# A minibinder on the edge of a Paenibacillus lipoprotein

The starting design was a 63-residue minibinder, made of a short strand and two helices, set against a small peptidoglycan-associated lipoprotein from Paenibacillus.

Target sequence: MRKLLLLALLVTLITGCSSNDREKAIDYLVKNQTNDVTVIVFGDKPSERSYIIDLQKNLQYINENLRTDNPIANVSYIDVSEKQQYNLEEIFKIQTYPHIIVFEKNQIVLEAQTPDEIVRFYEKEK

Starting binder sequence: EDFIFRFYNKPQMKELLEGLADYFAYREEVRENGKASPEARRAAEEFRRLQRRREREAERRRQ

Here is the predicted structure of the unmutated complex.
Amino acid sequence: MRKLLLLALLVTLITGCSSNDREKAIDYLVKNQTNDVTVIVFGDKPSERSYIIDLQKNLQYINENLRTDNPIANVSYIDVSEKQQYNLEEIFKIQTYPHIIVFEKNQIVLEAQTPDEIVRFYEKEK
Amino acid sequence: EDFIFRFYNKPQMKELLEGLADYFAYREEVRENGKASPEARRAAEEFRRLQRRREREAERRRQ
Repeated sequence: MRKLLLLALLVTLITGCSSNDREKAIDYLVKNQTNDVTVIVFGDKPSERSYIIDLQKNLQYINENLRTDNPIANVSYIDVSEKQQYNLEEIFKIQTYPHIIVFEKNQIVLEAQTPDEIVRFYEKEK
Repeated sequence: EDFIFRFYNKPQMKELLEGLADYFAYREEVRENGKASPEARRAAEEFRRLQRRREREAERRRQ
């Protein structure tokens, strides 16, 4: 019983230390981006073509109609089934795929599942 | 190892995302059939070549 309690405490301490990993992970994801907006798509398997095409169309719509002066140019797709430098699923508490996180600089401004949600976000922001 | 596909050029975002879709189709063919058609393989190779070029360009901007 005491060993199980110590293991539980140890796991809790490791989880607490991983809060610093969130800031490092965000910096890693948005590093070397000169544009203010970064779109990250998380997948656990190859996405269907229709999802990728919807992403492309919605980002193009945003860039041509909503963000003409500062278009979205920083898009990444991350396959979490492959080994990653950071435990991104745990850090961002991702439970369903595909999952979209939109950063403005280092701040999460949107978490979404579909590309259409990104369009609606920027339409409301105006 | 790490599979992060970064797209840094807005004028070509459509082409790059279509390339990603072709690469994913290649991955699925290999998973289902143990191999891919020559056409799917060529599309996947072209996509990887573009990704490597963009990674090199990004590294040069840091210099």

The binder's strand lay alongside a target strand, with Phe3, Phe5 and Phe7 making backbone hydrogen bonds to the target's Asp79, Tyr77 and Val75, respectively. The binder's first helix covered the neighbouring surface, from the target's Pro46 to Leu59, while its second helix reached the target only at Asn32. All structures and binding effects described here are model predictions, and experiments might show something different.

## The N-terminus and the second helix

The first variant replaced the binder's Asp2 with Tyr and ranked better. Asp2 had rested against the target's Gln84, whereas the ring lay on Tyr28, Leu29 and Ile78, a largely nonpolar patch that probably suited it better than a carboxylate. The pose moved too, and the strands paired in a new register: the binder's Phe3 now bonded to the target's Tyr77 instead of Asp79, and Phe5 to Val75. Tyr2 was carried forward.

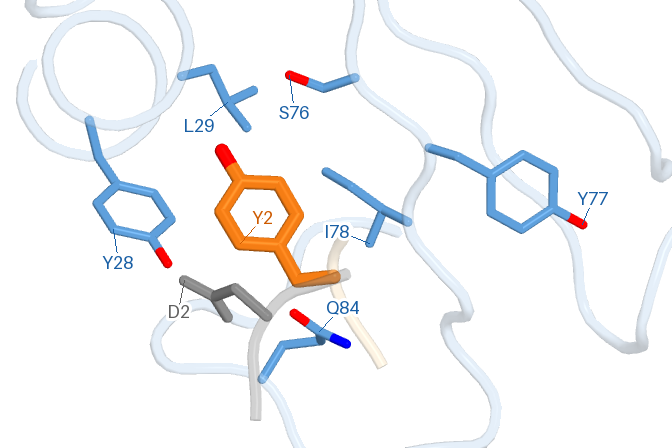
Asp2 to Tyr near the target's Tyr28, Leu29 and Ile78, with the old binder laid onto the new pose, the old side chain gray, the new one orange and target residues blue. Only one of the repeated predictions is pictured each time, with dashes for its possible hydrogen bonds; only those that persist from model to model count as bonds in the text.

Changing Arg54 to Asn, in the binder's second helix, was predicted to be beneficial. Neither side chain made a lasting contact with the target, and the only difference at the interface was that Tyr2 left the target's Leu29. The contacts did not explain the gain, but Asn54 joined the best design so far.

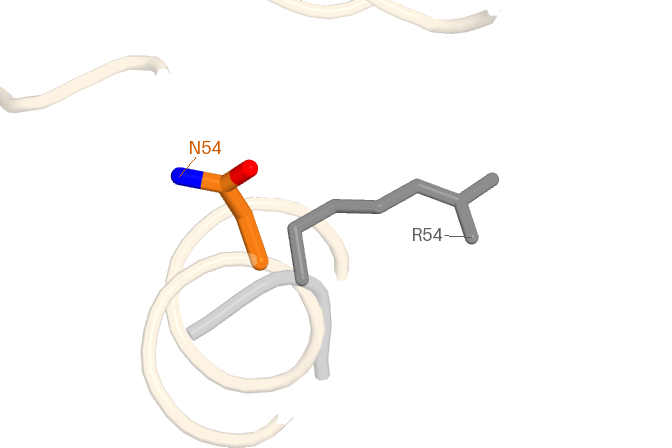
Arg54 to Asn, with no target residue near enough to draw.

## The face of the first helix

With the binder's Leu20 replaced by Tyr, predicted binding was far weaker. Leucine had sat against the target's Tyr77, and with tyrosine the binder could not be placed reliably. There may have been too little room here for a ring and its hydroxyl.

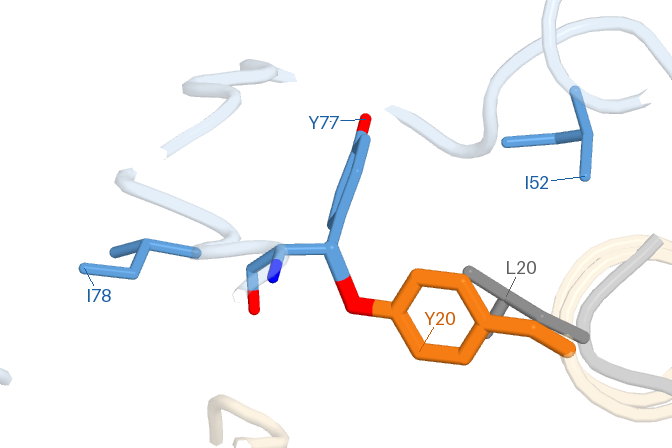
Leu20 to Tyr, with the target's Ile52, Tyr77 and Ile78.

A variant combining Leu17 to Ile in the first helix with Arg62 to Phe in the second ranked worse. Ile17 kept leucine's contact with the target's Gln56 and added Ile52, while Phe62 lost the arginine's contact with Asn32. A β-branched residue is less comfortable in a helix, and an unpaired phenyl ring offers little, so either replacement could have been responsible.

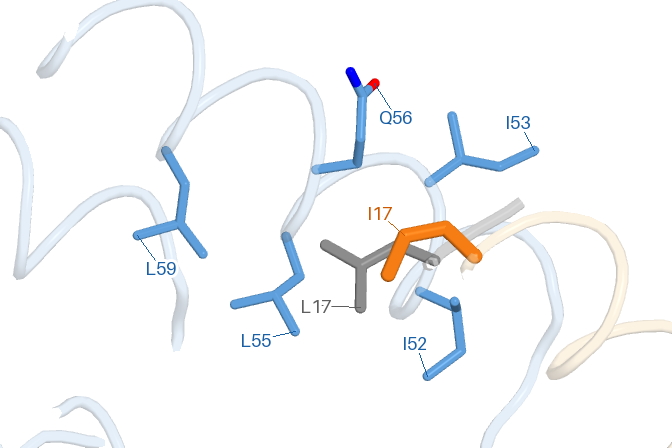
Leu17 to Ile, with target residues including Ile52 and Gln56.

Phe24 to Arg was predicted to be strongly deleterious. The binder's ring had nestled among the target's Pro46, Ser47, Ile52 and Tyr77. Arginine still reached Pro46 and Tyr77 and formed a salt bridge with Asp79, but it let go of Ser47 and Ile52. An exposed ion pair was apparently poor compensation for a well-filled site.

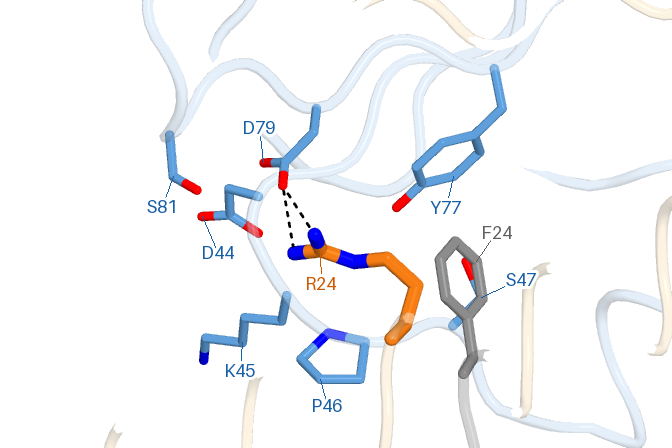
Phe24 to Arg, with the target's Pro46, Ser47, Tyr77 and Asp79.

One turn further along, Glu28 to Arg gave a binder predicted to bind better. Glutamate had made no persistent contact, but arginine hydrogen-bonded to the backbone of the target's Ser47 and lay against Glu48. A long, positively charged donor plausibly suited this acidic loop. The binder's Met13 also picked up the target's Gln60, and Arg28 was kept.

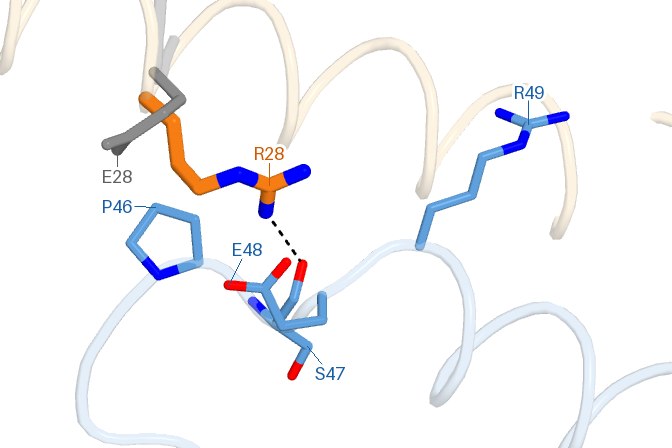
Glu28 to Arg beside the target's loop of Pro46, Ser47 and Glu48.

Near the other end of that helix, Met13 to Tyr ranked far worse. Methionine had lain on the target's Leu59 and Gln60, and tyrosine found no stable partner. The surroundings rearranged: the binder's Phe7 left the target's Ala73 for Gln56 and Leu59, and Lys10 lost a salt bridge to Glu64. The flexible methionine probably fitted a space that the rigid ring could not.

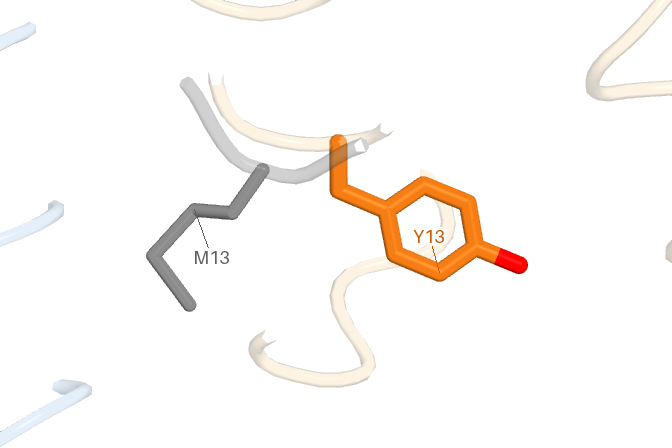
Met13 to Tyr, with the old binder laid onto the new pose and no target residue in drawing range.

## The rim of the interface

Replacing the binder's Tyr2 with Glu weakened predicted binding. The ring had covered the target's Tyr28, Ser76 and Ile78, while glutamate held on to nothing consistently. The pose shifted, and the binder's Phe3 slid from the target's Tyr77 back to Asp79. Both acids seen at position 2 thus went with the original register, which suggested that negative charge was unwelcome on this patch.

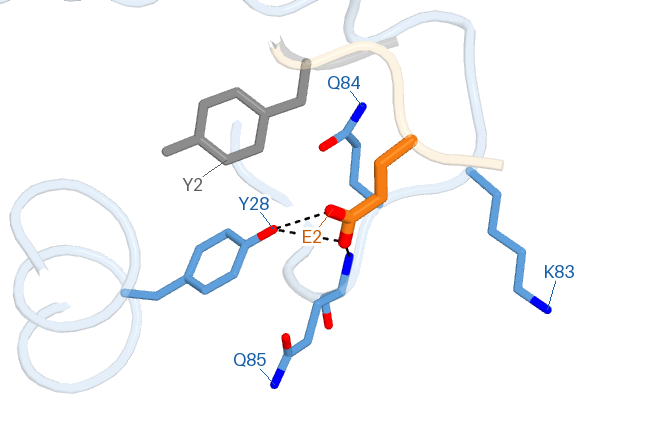
Tyr2 to Glu near the target's Tyr28 and Gln84, with the old binder laid onto the new pose.

The variant with Arg28 changed to Asp was predicted to bind worse. The binder lost its hydrogen bond to the target's Ser47 and its contact with Glu48, leaving the aspartate just grazing Pro46. As with the original glutamate, an acid seemed a poor match for this loop.

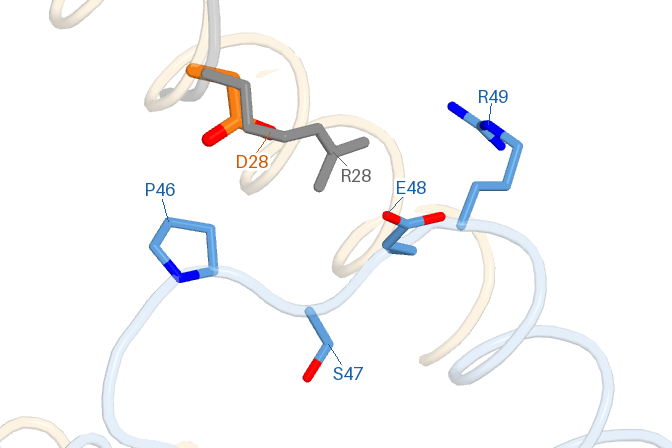
Arg28 to Asp, with the target's Pro46, Ser47, Glu48 and Arg49.

Lys14 to Asn was predicted to be neutral. The binder's lysine had leaned on the target's Gln56, and asparagine hydrogen-bonded to the same residue. At a polar edge, where water competes for such bonds, the two interactions may have been worth about the same. The best design so far retained Lys14.

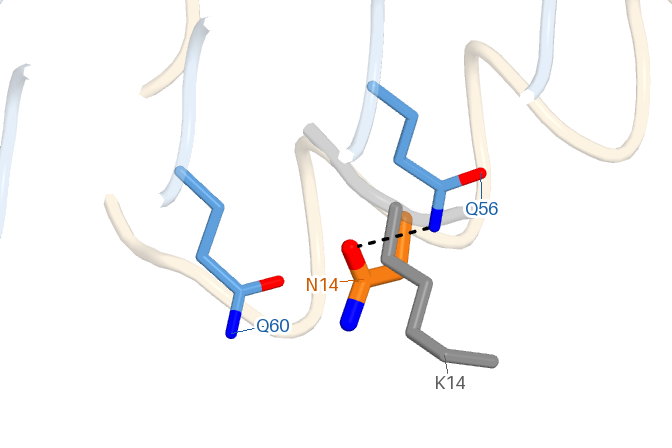
Lys14 to Asn, with the target's Gln56 and Gln60.

## Side chains around the target's Tyr77

Enlarging the binder's Phe3 to Trp produced a variant that ranked worse. Phenylalanine had met the target's Tyr77 through both backbone and side chain. In the shifted pose, tryptophan bonded to the backbone of Asp79 and lay among Tyr28, Glu82 and Gln84, while the binder's Tyr2 lost Tyr28 and Ile78. The indole's new contacts seemed to come at the price of the strand register.

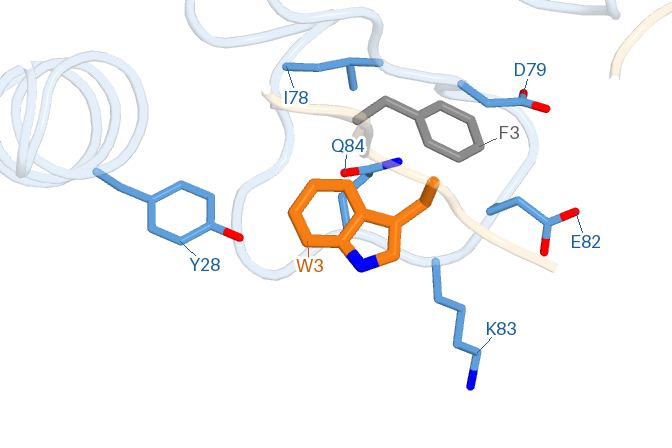
Phe3 to Trp near the target's Tyr28, Asp79, Glu82 and Gln84, with the old binder laid onto the new pose.

Predicted binding was much weaker when the binder's Phe24 became Ile. Isoleucine preserved the contacts with the target's Pro46, Ser47 and Ile52 but fell short of Tyr77. The binder's Arg28 gained a salt bridge with Glu48, yet the strand loosened, with Tyr2 leaving the target's Tyr28 and Phe5 no longer packed against Val75. Taken with the arginine result, this suggested that position 24 needed a shape able to span Ile52 and Tyr77 together.

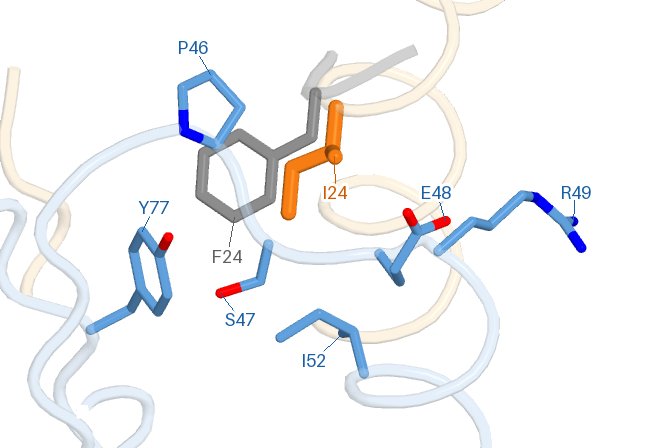
Phe24 to Ile, with the target's Pro46, Ser47, Ile52 and Tyr77.

Leu20 to Pro was predicted to bind far worse. The binder's leucine had bridged the target's Ile52 and Tyr77, and the proline variant settled into no trustworthy pose. Proline lacks the backbone NH that a helix relies on, so it probably distorted the helix as well as removing leucine's packing.

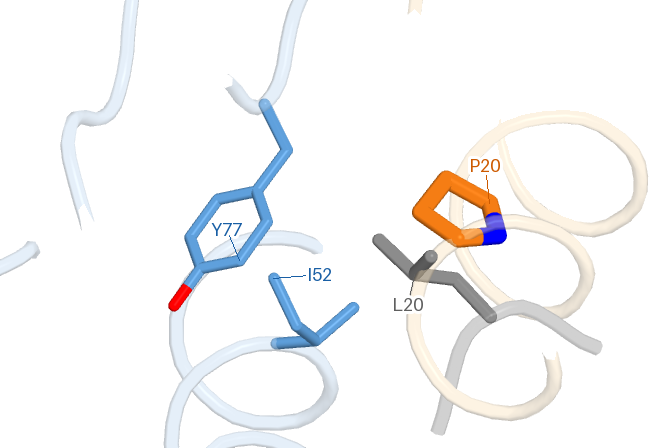
Leu20 to Pro, with the target's Ile52 and Tyr77.

## The paired strands

Tyr2 to Asn strengthened predicted binding. The binder gave up the ring's packing on the target's Tyr28 and Ser76, but asparagine stayed against Ile78 and hydrogen-bonded to Gln84 and the backbone of Asp79. Some contacts elsewhere lapsed, including the backbone bond from the binder's Glu1 to Asp79. An aromatic ring was evidently not required, and an uncharged amide could apparently use the nearby polar groups in a way the acids had not. This became the best design so far.

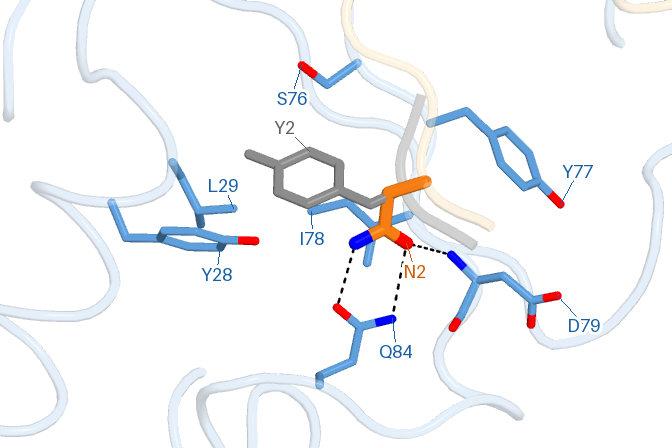
Tyr2 to Asn, with target residues including Ile78, Asp79 and Gln84.

Changing the binder's Phe3 to Tyr was predicted to be deleterious. Residue 3 moved from the target's Tyr77 to Asp79, its ring now against Glu82, and the binder's Asn2 lost its bond to the Asp79 backbone. The slip resembled the one seen with tryptophan and may have accounted for the loss.

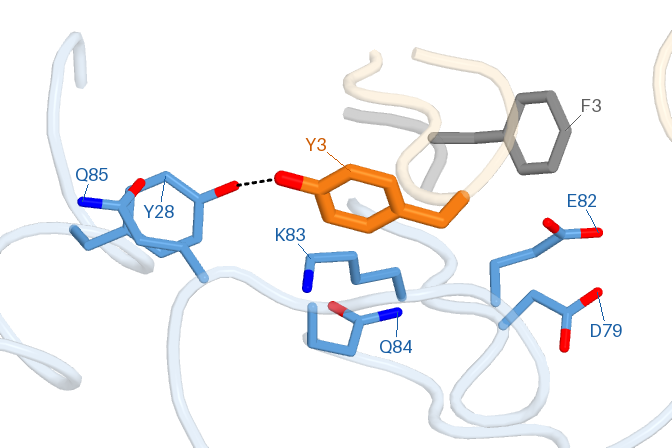
Phe3 to Tyr near the target's Asp79 and Glu82, with the old binder laid onto the new pose.

A variant pairing Phe3 to Tyr with Arg62 to Ala ranked better than the best design so far. Here Tyr3 kept phenylalanine's backbone bond and packing with the target's Tyr77. The binder's Asn2 traded its bond to Asp79 for one to Tyr28, and Arg6 moved from the target's Asn32 and Thr34 to the backbone of Leu29. Only Ala62 distinguished this from the preceding variant, so it made the difference when Tyr3 was present. The contacts did not show how, since both arginine and alanine merely brushed Asn32. Both replacements were carried forward.

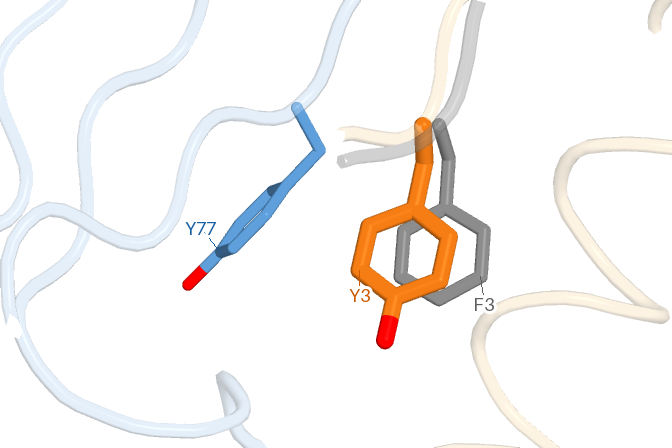
Phe3 to Tyr against the target's Tyr77.

Phe5 to Tyr together with Arg6 to Lys ranked far worse. The binder's residue 5 switched its backbone pairing from the target's Val75 to Tyr77, and Tyr3 moved to Asp79. Arg6 had bonded to the backbone of the target's Leu29 and Lys31 and lain against Asn74, whereas lysine bonded only to the backbone of Tyr28. The binder's Asn2 also lost Tyr28 and Ile78. The old register had returned, though neither replacement could be singled out as the cause.

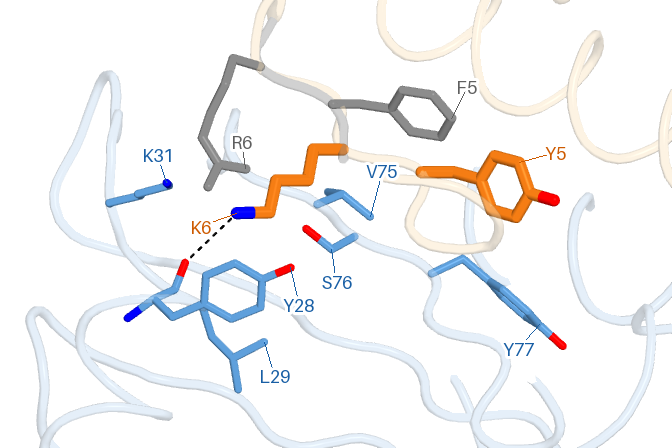
Phe5 to Tyr and Arg6 to Lys near the target's Tyr28, Leu29, Val75 and Tyr77, with the old binder laid onto the new pose.

With Arg6 to Pro, the binder was predicted to bind much worse. The hydrogen bonds to the target's Leu29 and Lys31 disappeared, and proline made only glancing contact with Ala73 and Asn74. It had no donor to replace the guanidinium, and its constrained backbone probably fitted the strand poorly.

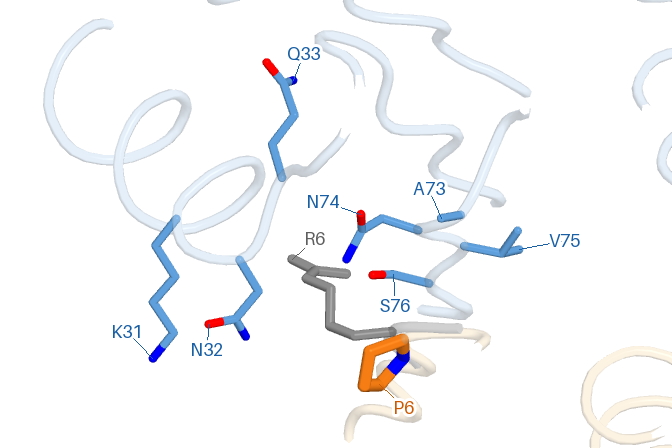
Arg6 to Pro, with target residues including Lys31, Ala73 and Asn74.

Replacing Phe7 with Leu, just past the binder's strand, made predicted binding far weaker. Phenylalanine had bonded to the backbone of the target's Ala73 and covered both Ala73 and Val75, while leucine paired and packed with Val75 alone. The pose shifted, taking the binder's Tyr3 to the target's Asp79 and pulling Asn2 off Tyr28 and Ile78. The larger ring may have helped hold the strand in register.

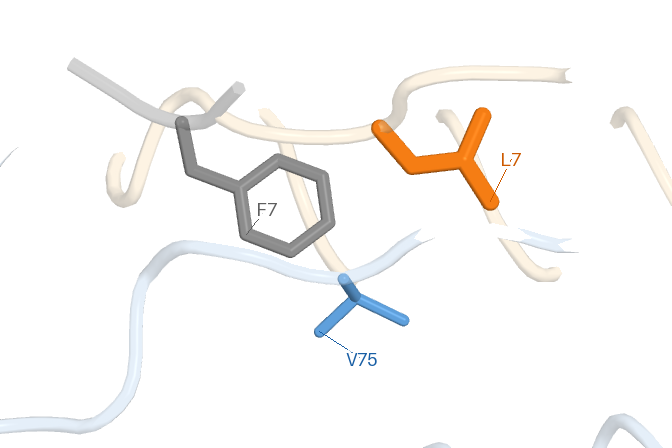
Phe7 to Leu beside the target's Val75, with the old binder laid onto the new pose.

## The whole interface

The best design overall carried Asp2 to Asn, Phe3 to Tyr, Glu28 to Arg, Arg54 to Asn and Arg62 to Ala. It ranked far better than the start, and its interface was predicted with confidence.

Final binder sequence: ENYIFRFYNKPQMKELLEGLADYFAYRREVRENGKASPEARRAAEEFRRLQRRNEREAERRAQ

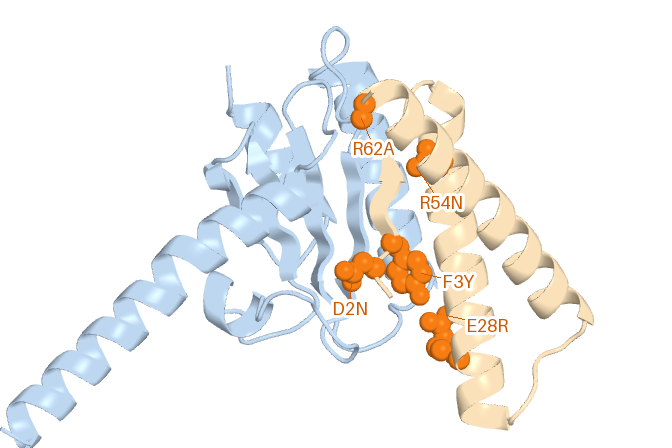
The final complex, with the target pale blue, the binder pale orange and side chains that differ from the start as orange spheres.

The predictions favored a binder strand with residues 3, 5 and 7 paired to the target's Tyr77, Val75 and Ala73. Every variant seen to slip back toward the starting register ranked worse. Along this stretch they favored an uncharged residue at position 2, Asn above Tyr, with Arg6 reaching the target's backbone and Phe7 covering Ala73 and Val75. Position 3 took Phe, or Tyr when accompanied by Ala62.

On the binder's first helix, they favored flexible Met13 against the target's Leu59, Leu20 against Tyr77, aromatic Phe24 across Ile52 and Tyr77, and Arg28 at the Ser47 loop. Position 14 accepted either Lys or Asn, and the preference for Asn54 remained unexplained. The replacements to avoid, by these predictions, were acids at 2 or 28, Trp at 3, Tyr at 13 or 20, proline at 6 or 20, and the nonaromatic substitutes tried for Phe7 and Phe24.